The binder covers a mixed surface on a DUF4468 domain-containing protein: a hydrophobic helix near the N-terminus, an arginine-rich loop, and acidic loops beside tyrosine-bearing strands. All structures and binding effects described here come from computation rather than measurement.

The target sequence is: MKHFRVALFFLVLFSLGSVEYAEAQVRRTPQERRIVKRKVRRHNRRVVRRTLRRLPANTRPIVFRKVTYYPVRGMYYIQRKGIYVRAFPPRGFRLRLLPATAVALTVRGMAYSYADGVYYRKVEDEYEVTQPPIGAVLEELPEDAQEIDFDGISAYELNEAVYKAIEDGYEVIDVLEEERQD

The starting design, a helical minibinder of 91 residues, is: NPEIARTIREIRITAAKMMRVLAQMQRVQAASQQNRAAMERNRGSGDYEFYEDWQGILQDKYEALAAQFARLVARFFALLDRLEALLEANQ

This is the structural model for those sequences.
Amino acid sequence: MKHFRVALFFLVLFSLGSVEYAEAQVRRTPQERRIVKRKVRRHNRRVVRRTLRRLPANTRPIVFRKVTYYPVRGMYYIQRKGIYVRAFPPRGFRLRLLPATAVALTVRGMAYSYADGVYYRKVEDEYEVTQPPIGAVLEELPEDAQEIDFDGISAYELNEAVYKAIEDGYEVIDVLEEERQD
Amino acid sequence: NPEIARTIREIRITAAKMMRVLAQMQRVQAASQQNRAAMERNRGSGDYEFYEDWQGILQDKYEALAAQFARLVARFFALLDRLEALLEANQ
């Protein structure tokens, strides 16, 4: 039995191919969806995220809507009590250069760029930090994504995006309402 | 038998997810090795503390991926057990 299971495990790994996958849809009222999202936000407030004592010497701060953000490798930090803590992306901020880690995405025919949990949309000759587009597909889980129970579905949350695991990676299926700065 | 077919499909999906998570773990390990090298190059400077904190971020990501991988392995073998039971029932 153990040798069969180990042998089958390796055979499946070598025989992997694309498989279509369908999940049952769950229908909810707007009020029920708000309750689910509130539970996820409460859970996320309890999650401890790593802080930075120092920034790289070449860090260039930005000021957006009276908040100073420190971009580090596609993520955003703010200073609190002498240390730098992870912050929500400054949605609506425009920049001319994307992070070096940015990759292109197409979602329902619209072009986006993505880097480390942050989504960008091209606006004229700039890029705008935007809300995660529902339907975006990533090959990998975002760095700080937290596993959650989203209305009975095993999912992952980062920066207000709710991801569901699919055959080809992870898909944004919803965006939480923001309780904090945006 | 539709239940056998569904179980086989779930096994393949779970294995594909396991392979993706494993690839992520390998990439995080490589990033961790690079970060440790940068830490050594910056020993005695203020930049050392940045790389030390970043090492913690990479370790946290690795641990989360490892936990996810362990859950997928458990599901994979549970599906194998279910498949075996279904095959026995259809003799």

Each trial mutates the incumbent, the best design so far, and is compared with it.

Trial 1 introduces R20N+D53Y+W54L. Taken together, these mutations are predicted to disfavor binding strongly. In the incumbent, R20 on helix 1 hydrogen-bonds to the backbone of target I166 and E167. On helix 2, D53 forms a salt bridge with target R53, and W54 rests against target R73 and M75. The variant cannot be placed reliably, and no single mutation can be blamed.

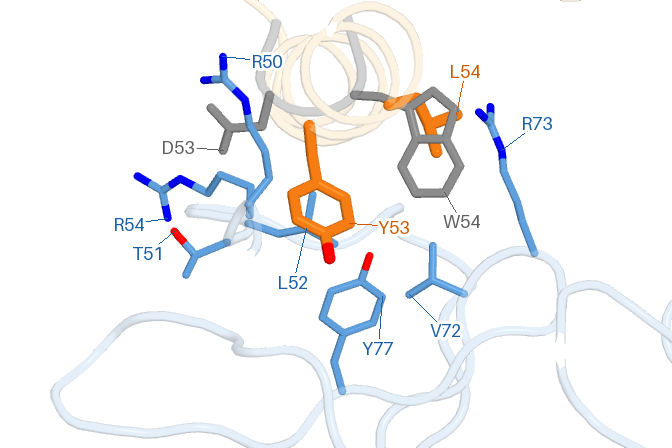
D53Y+W54L is overlaid on the incumbent's pose near target L52, V72 and R73, with old side chains gray, new ones orange and target residues blue. Throughout, dashed lines are the polar contacts of just the one model drawn; the text goes by what most predictions agree on, which may be fewer bonds.

In trial 2, if the binder is given D47R, it is expected to bind much worse. Binder D47 only grazes target L55 and A57, so its contacts do not explain the loss. An added positive charge may be unwelcome beside the arginine-rich loop.

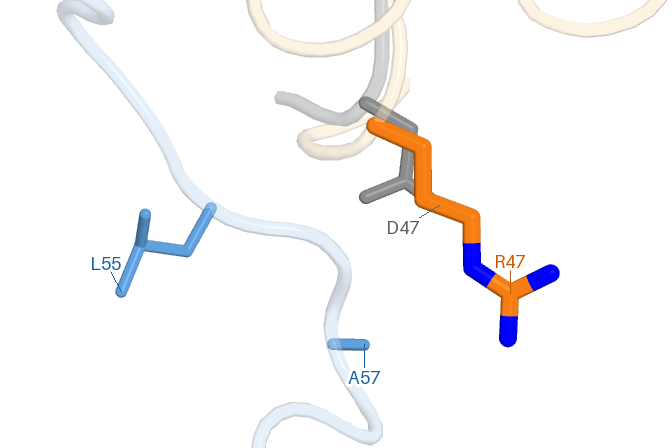
D47R is overlaid on the incumbent's pose beside target L55 and A57.

In trial 3, the W54Y variant's predicted engagement with the target fades. The tryptophan lies against target R73 and M75, whereas the variant's position is uncertain. Tyrosine is also aromatic, but its smaller ring probably covers this patch less fully.

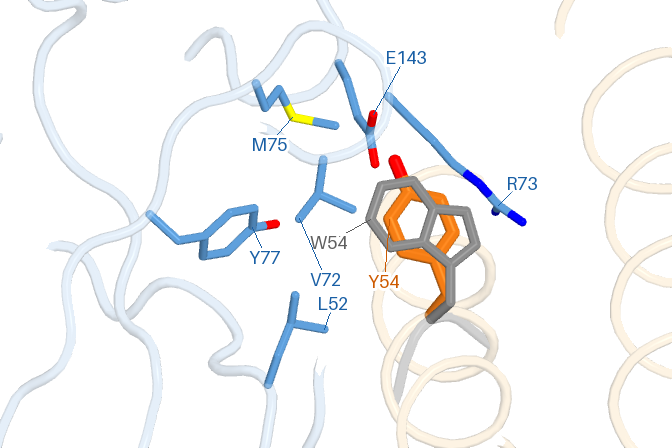
W54Y is overlaid on the incumbent's pose among target R73, M75 and Y77.

Trial 4 tests G46W, which on its own is predicted to disfavor binding strongly. Binder G46 sits in the loop between the helices and just brushes target R54. Tryptophan may crowd that approach, or the turn may need backbone angles that glycine adopts most easily.

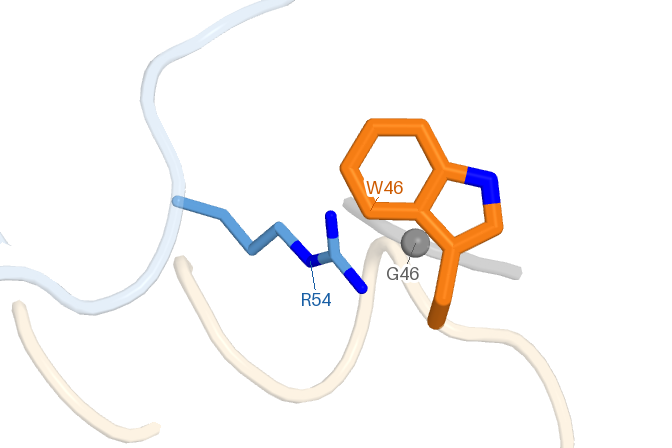
G46W is overlaid on the incumbent's pose next to target R54.

Given R20E+E52D+D53V in trial 5, the binder is expected to bind far worse. The mutations reverse the charge of binder R20 beside an acidic target loop and alter E52 and D53, both salt-bridge partners of target R53. Poorer charge matching is a plausible cause, although no dependable model of the complex emerges.

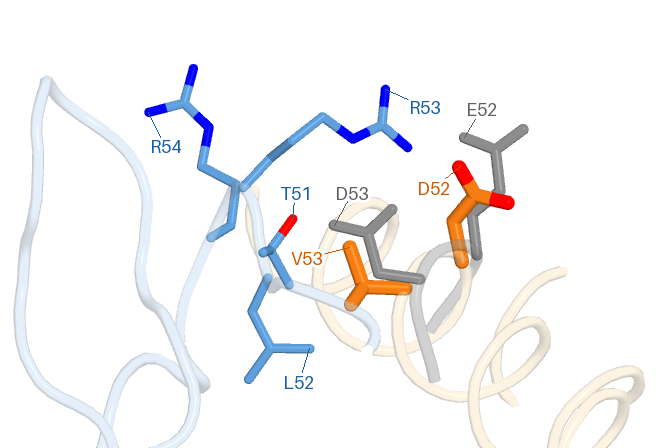
E52D+D53V is overlaid on the incumbent's pose along target T51 to R54.

In trial 6, the R12M+D47P+E52L variant's computed engagement falls sharply. In the incumbent, R12 touches target V19 and E52 pairs with target R53. Leucine cannot keep that pairing, and proline at binder position 47 may distort the start of helix 2, but these effects cannot be separated.

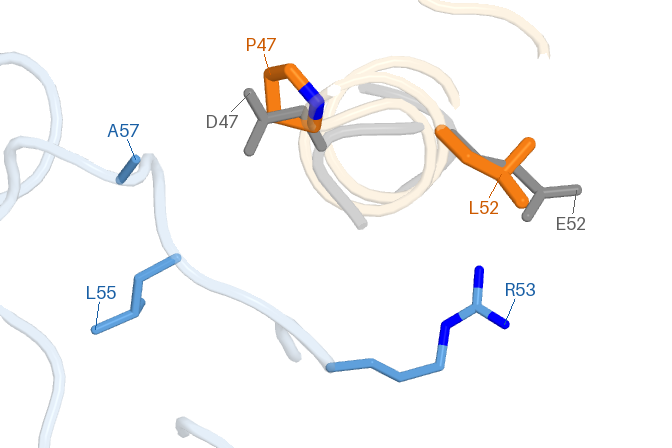
D47P+E52L is overlaid on the incumbent's pose near target R53, L55 and A57.

Taken on its own in trial 7, D53G is predicted to weaken binding greatly. Binder D53 nestles against target L52 and engages both the side chain and the backbone of target R53. Glycine has no side chain to do this work and may also loosen the helix.

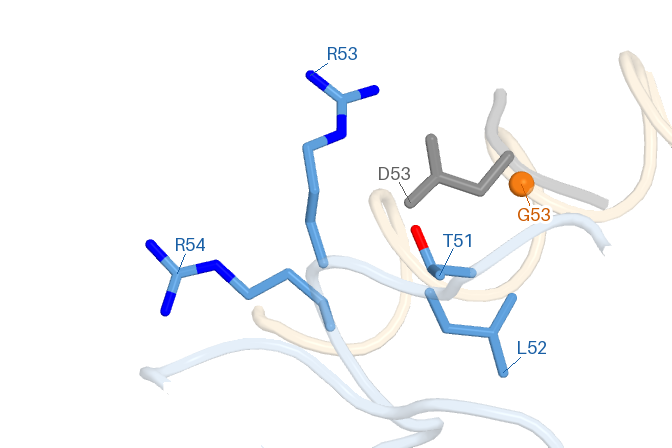
D53G is overlaid on the incumbent's pose beside target L52 and R53.

If the binder instead receives D53M, in trial 8, it is again expected to bind much worse. Methionine suits a helix and offers bulk, yet cannot form a salt bridge with target R53. Together with the glycine result, this suggests that the carboxylate itself matters.

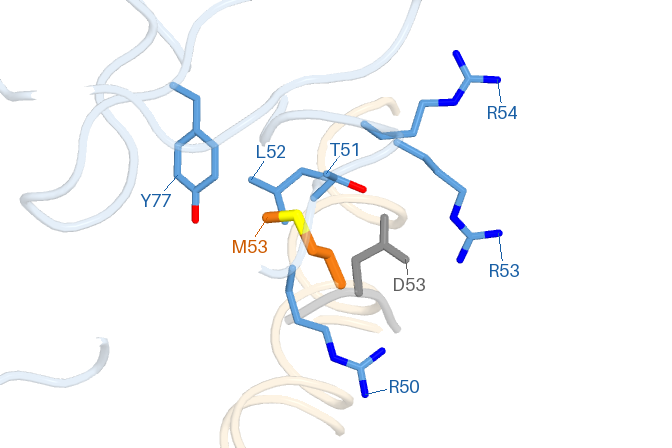
D53M is overlaid on the incumbent's pose near target R50, R53 and Y77.

In trial 9, the M19R variant's predicted engagement intensifies. Binder M19, on helix 1, lies against target L13 and L16. Arginine keeps the L13 contact and hydrogen-bonds to the backbone of target V12, so its long stem and polar tip may both contribute. Binder I13 also gains contact with target E167, and binder M18 with target L13. M19R is carried forward.

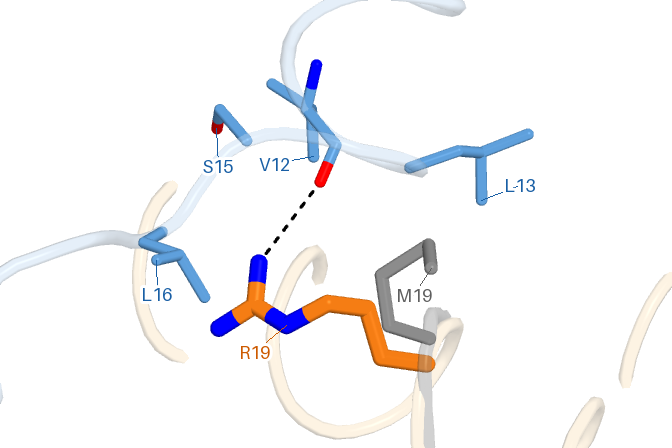
M19R is shown with target V12, L13, S15 and L16.

Trial 10 applies R19Q+Q68R+F77E, a set predicted to favor binding. On helix 2, Q68 only skims target Y156 and Y170, whereas R68 hydrogen-bonds to the backbone of target L141, P142 and E143. Arginine is well suited to exposed carbonyls, which may outweigh the losses elsewhere: binder Q19 has no lasting contact, and E77 gives up most of the phenylalanine's contact with target R5 and F9. No mutation is isolated here, and all three enter the incumbent.

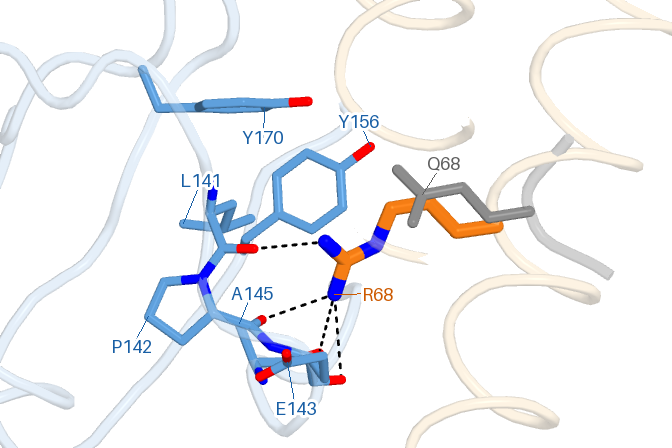
Q68R is shown with target L141, P142, E143 and Y156.

If the binder is given K17E, in trial 11, it is expected to bind better. On helix 1, K17 scarcely reaches target A165 and Y170. Glutamate settles against target Y156 and Y170 and hydrogen-bonds to both, probably because a carboxylate readily accepts bonds from tyrosine hydroxyls. Nearby, binder I13, A16 and R20 gain contacts with target A165, E167 and I166, respectively. K17E is carried forward.

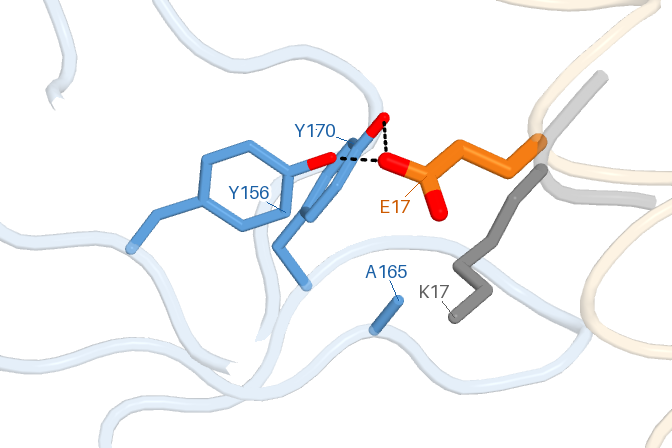
K17E is shown with target Y156, A165 and Y170.

In trial 12, the E49I+D60Q+V73Q variant's modelled engagement remains steady. Binder I49 still leans on target R53 and R54 but loses the salt bridge to R54. Binder Q60 trades a salt bridge with target R50 for hydrogen bonds to the backbone of target V48 and R50, perhaps an even exchange. Binder position 73 makes no consistent contact either way. The incumbent stays.

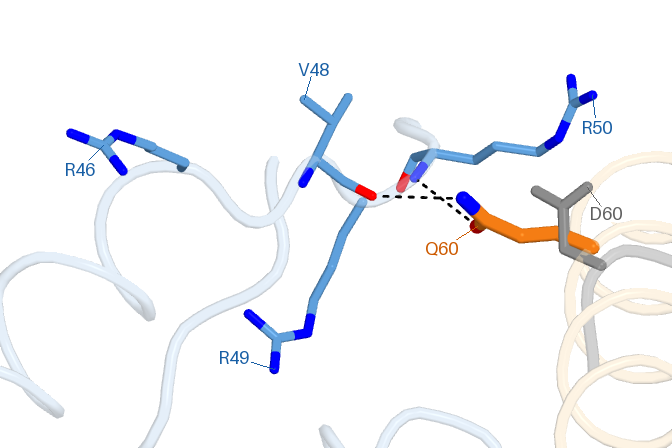
D60Q is shown with target R46, V48, R49 and R50.

Taken on its own in trial 13, I57N is predicted to be about binding-neutral. Both side chains contact target R50, suggesting that this position need not be hydrophobic. Binder D60 shifts its salt bridge from target R50 to R46, and binder E63 gains one with target R42, while binder Q24 and G56 lose hydrogen bonds. The mutation is not kept.

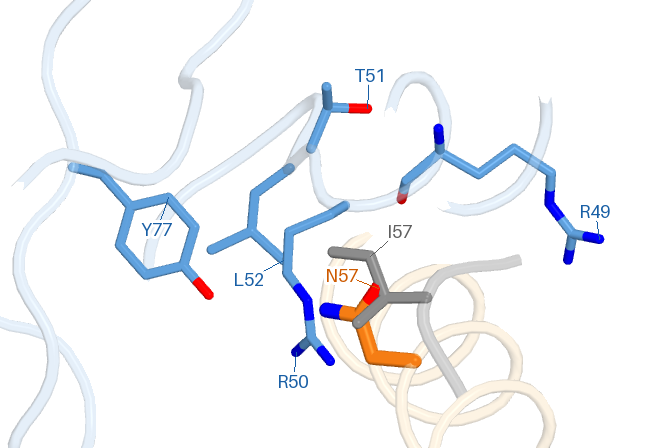
I57N is shown with target R50, L52 and Y77.

Given Q19R+D53R+I57Y in trial 14, the binder is expected to bind far worse. Binder Q19 has no regular partner and I57 touches target R50, while D53R puts a positive charge where aspartate pairs with target R53. Repulsion would fit the earlier losses at binder position 53, but the mutations arrive together and the variant's placement is unresolved.

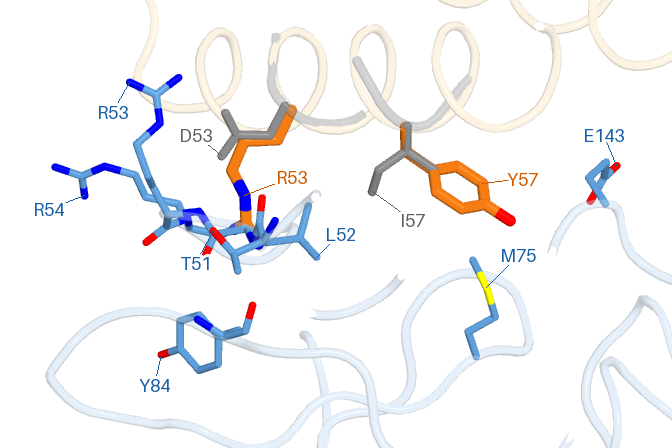
D53R+I57Y is overlaid on the incumbent's pose near target L52, R53 and M75.

In trial 15, the L65H variant's predicted engagement holds about level. On helix 2, histidine replaces leucine's packing against target E143 with a hydrogen bond. Binder K61 gains a salt bridge to target D144 but stops packing against E143. These and other shifts seem to cancel, and the incumbent stands.

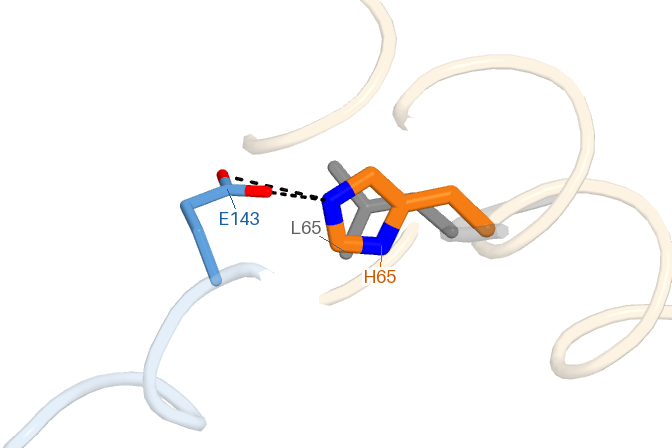
L65H is shown with target E143.

Trial 16 tests E52I, which by itself is computed to leave binding about unchanged. The salt bridge from binder E52 to target R53 gives way to a glancing contact. It appears dispensable, perhaps because binder D53 still holds the same arginine. The incumbent is retained.

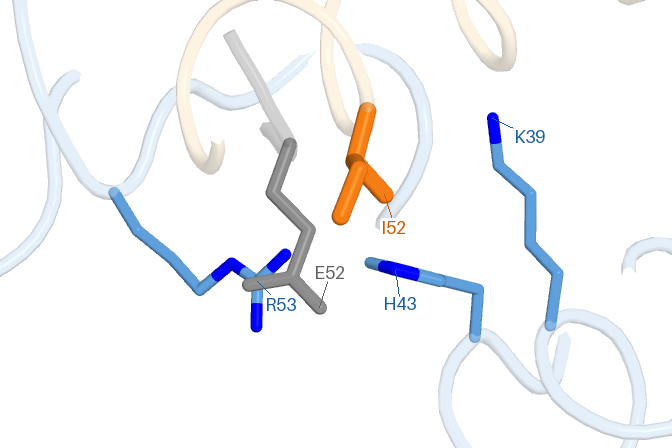
E52I is shown with target K39, H43 and R53.

The best design is the trial 11 variant, which carries K17E+M19Q+Q68R+F77E relative to the start. It is predicted to bind far better than the starting design, with a confidently modelled interface.

Its sequence is: NPEIARTIREIRITAAEMQRVLAQMQRVQAASQQNRAAMERNRGSGDYEFYEDWQGILQDKYEALAARFARLVARFEALLDRLEALLEANQ

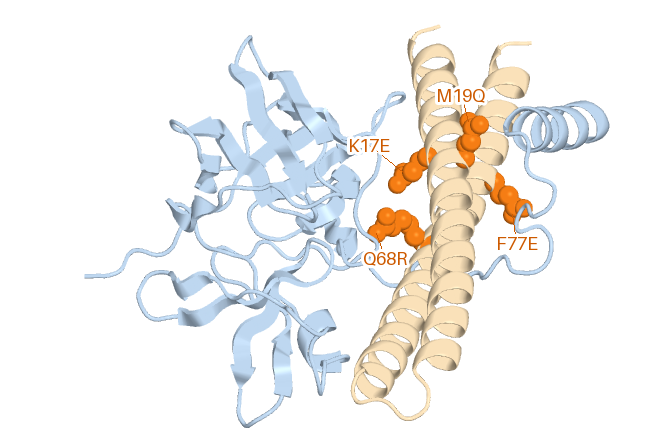
The final complex shows the target in pale blue and the binder in pale orange, with side chains that differ from the start as orange spheres.

Against the target's arginine-rich loop and its neighbors, the predictions favor aspartate at binder position 53 to hold target R53, and tryptophan at 54 to cover target R73 and M75. Across the acidic region, they favor glutamate at binder position 17 for target Y156 and Y170. Arginines at binder positions 20 and 68 bond to the target backbone there, although neither is tested alone. Binder F50, F76 and L80 supply hydrophobic packing in the model but are never varied.

Binder positions 49, 52, 57, 60, 65 and 73 appear to tolerate some change, so a modelled salt bridge is not always a necessary one. The predictions disfavor replacing binder D53, shrinking W54, adding bulk at G46 and placing a positive charge at position 47.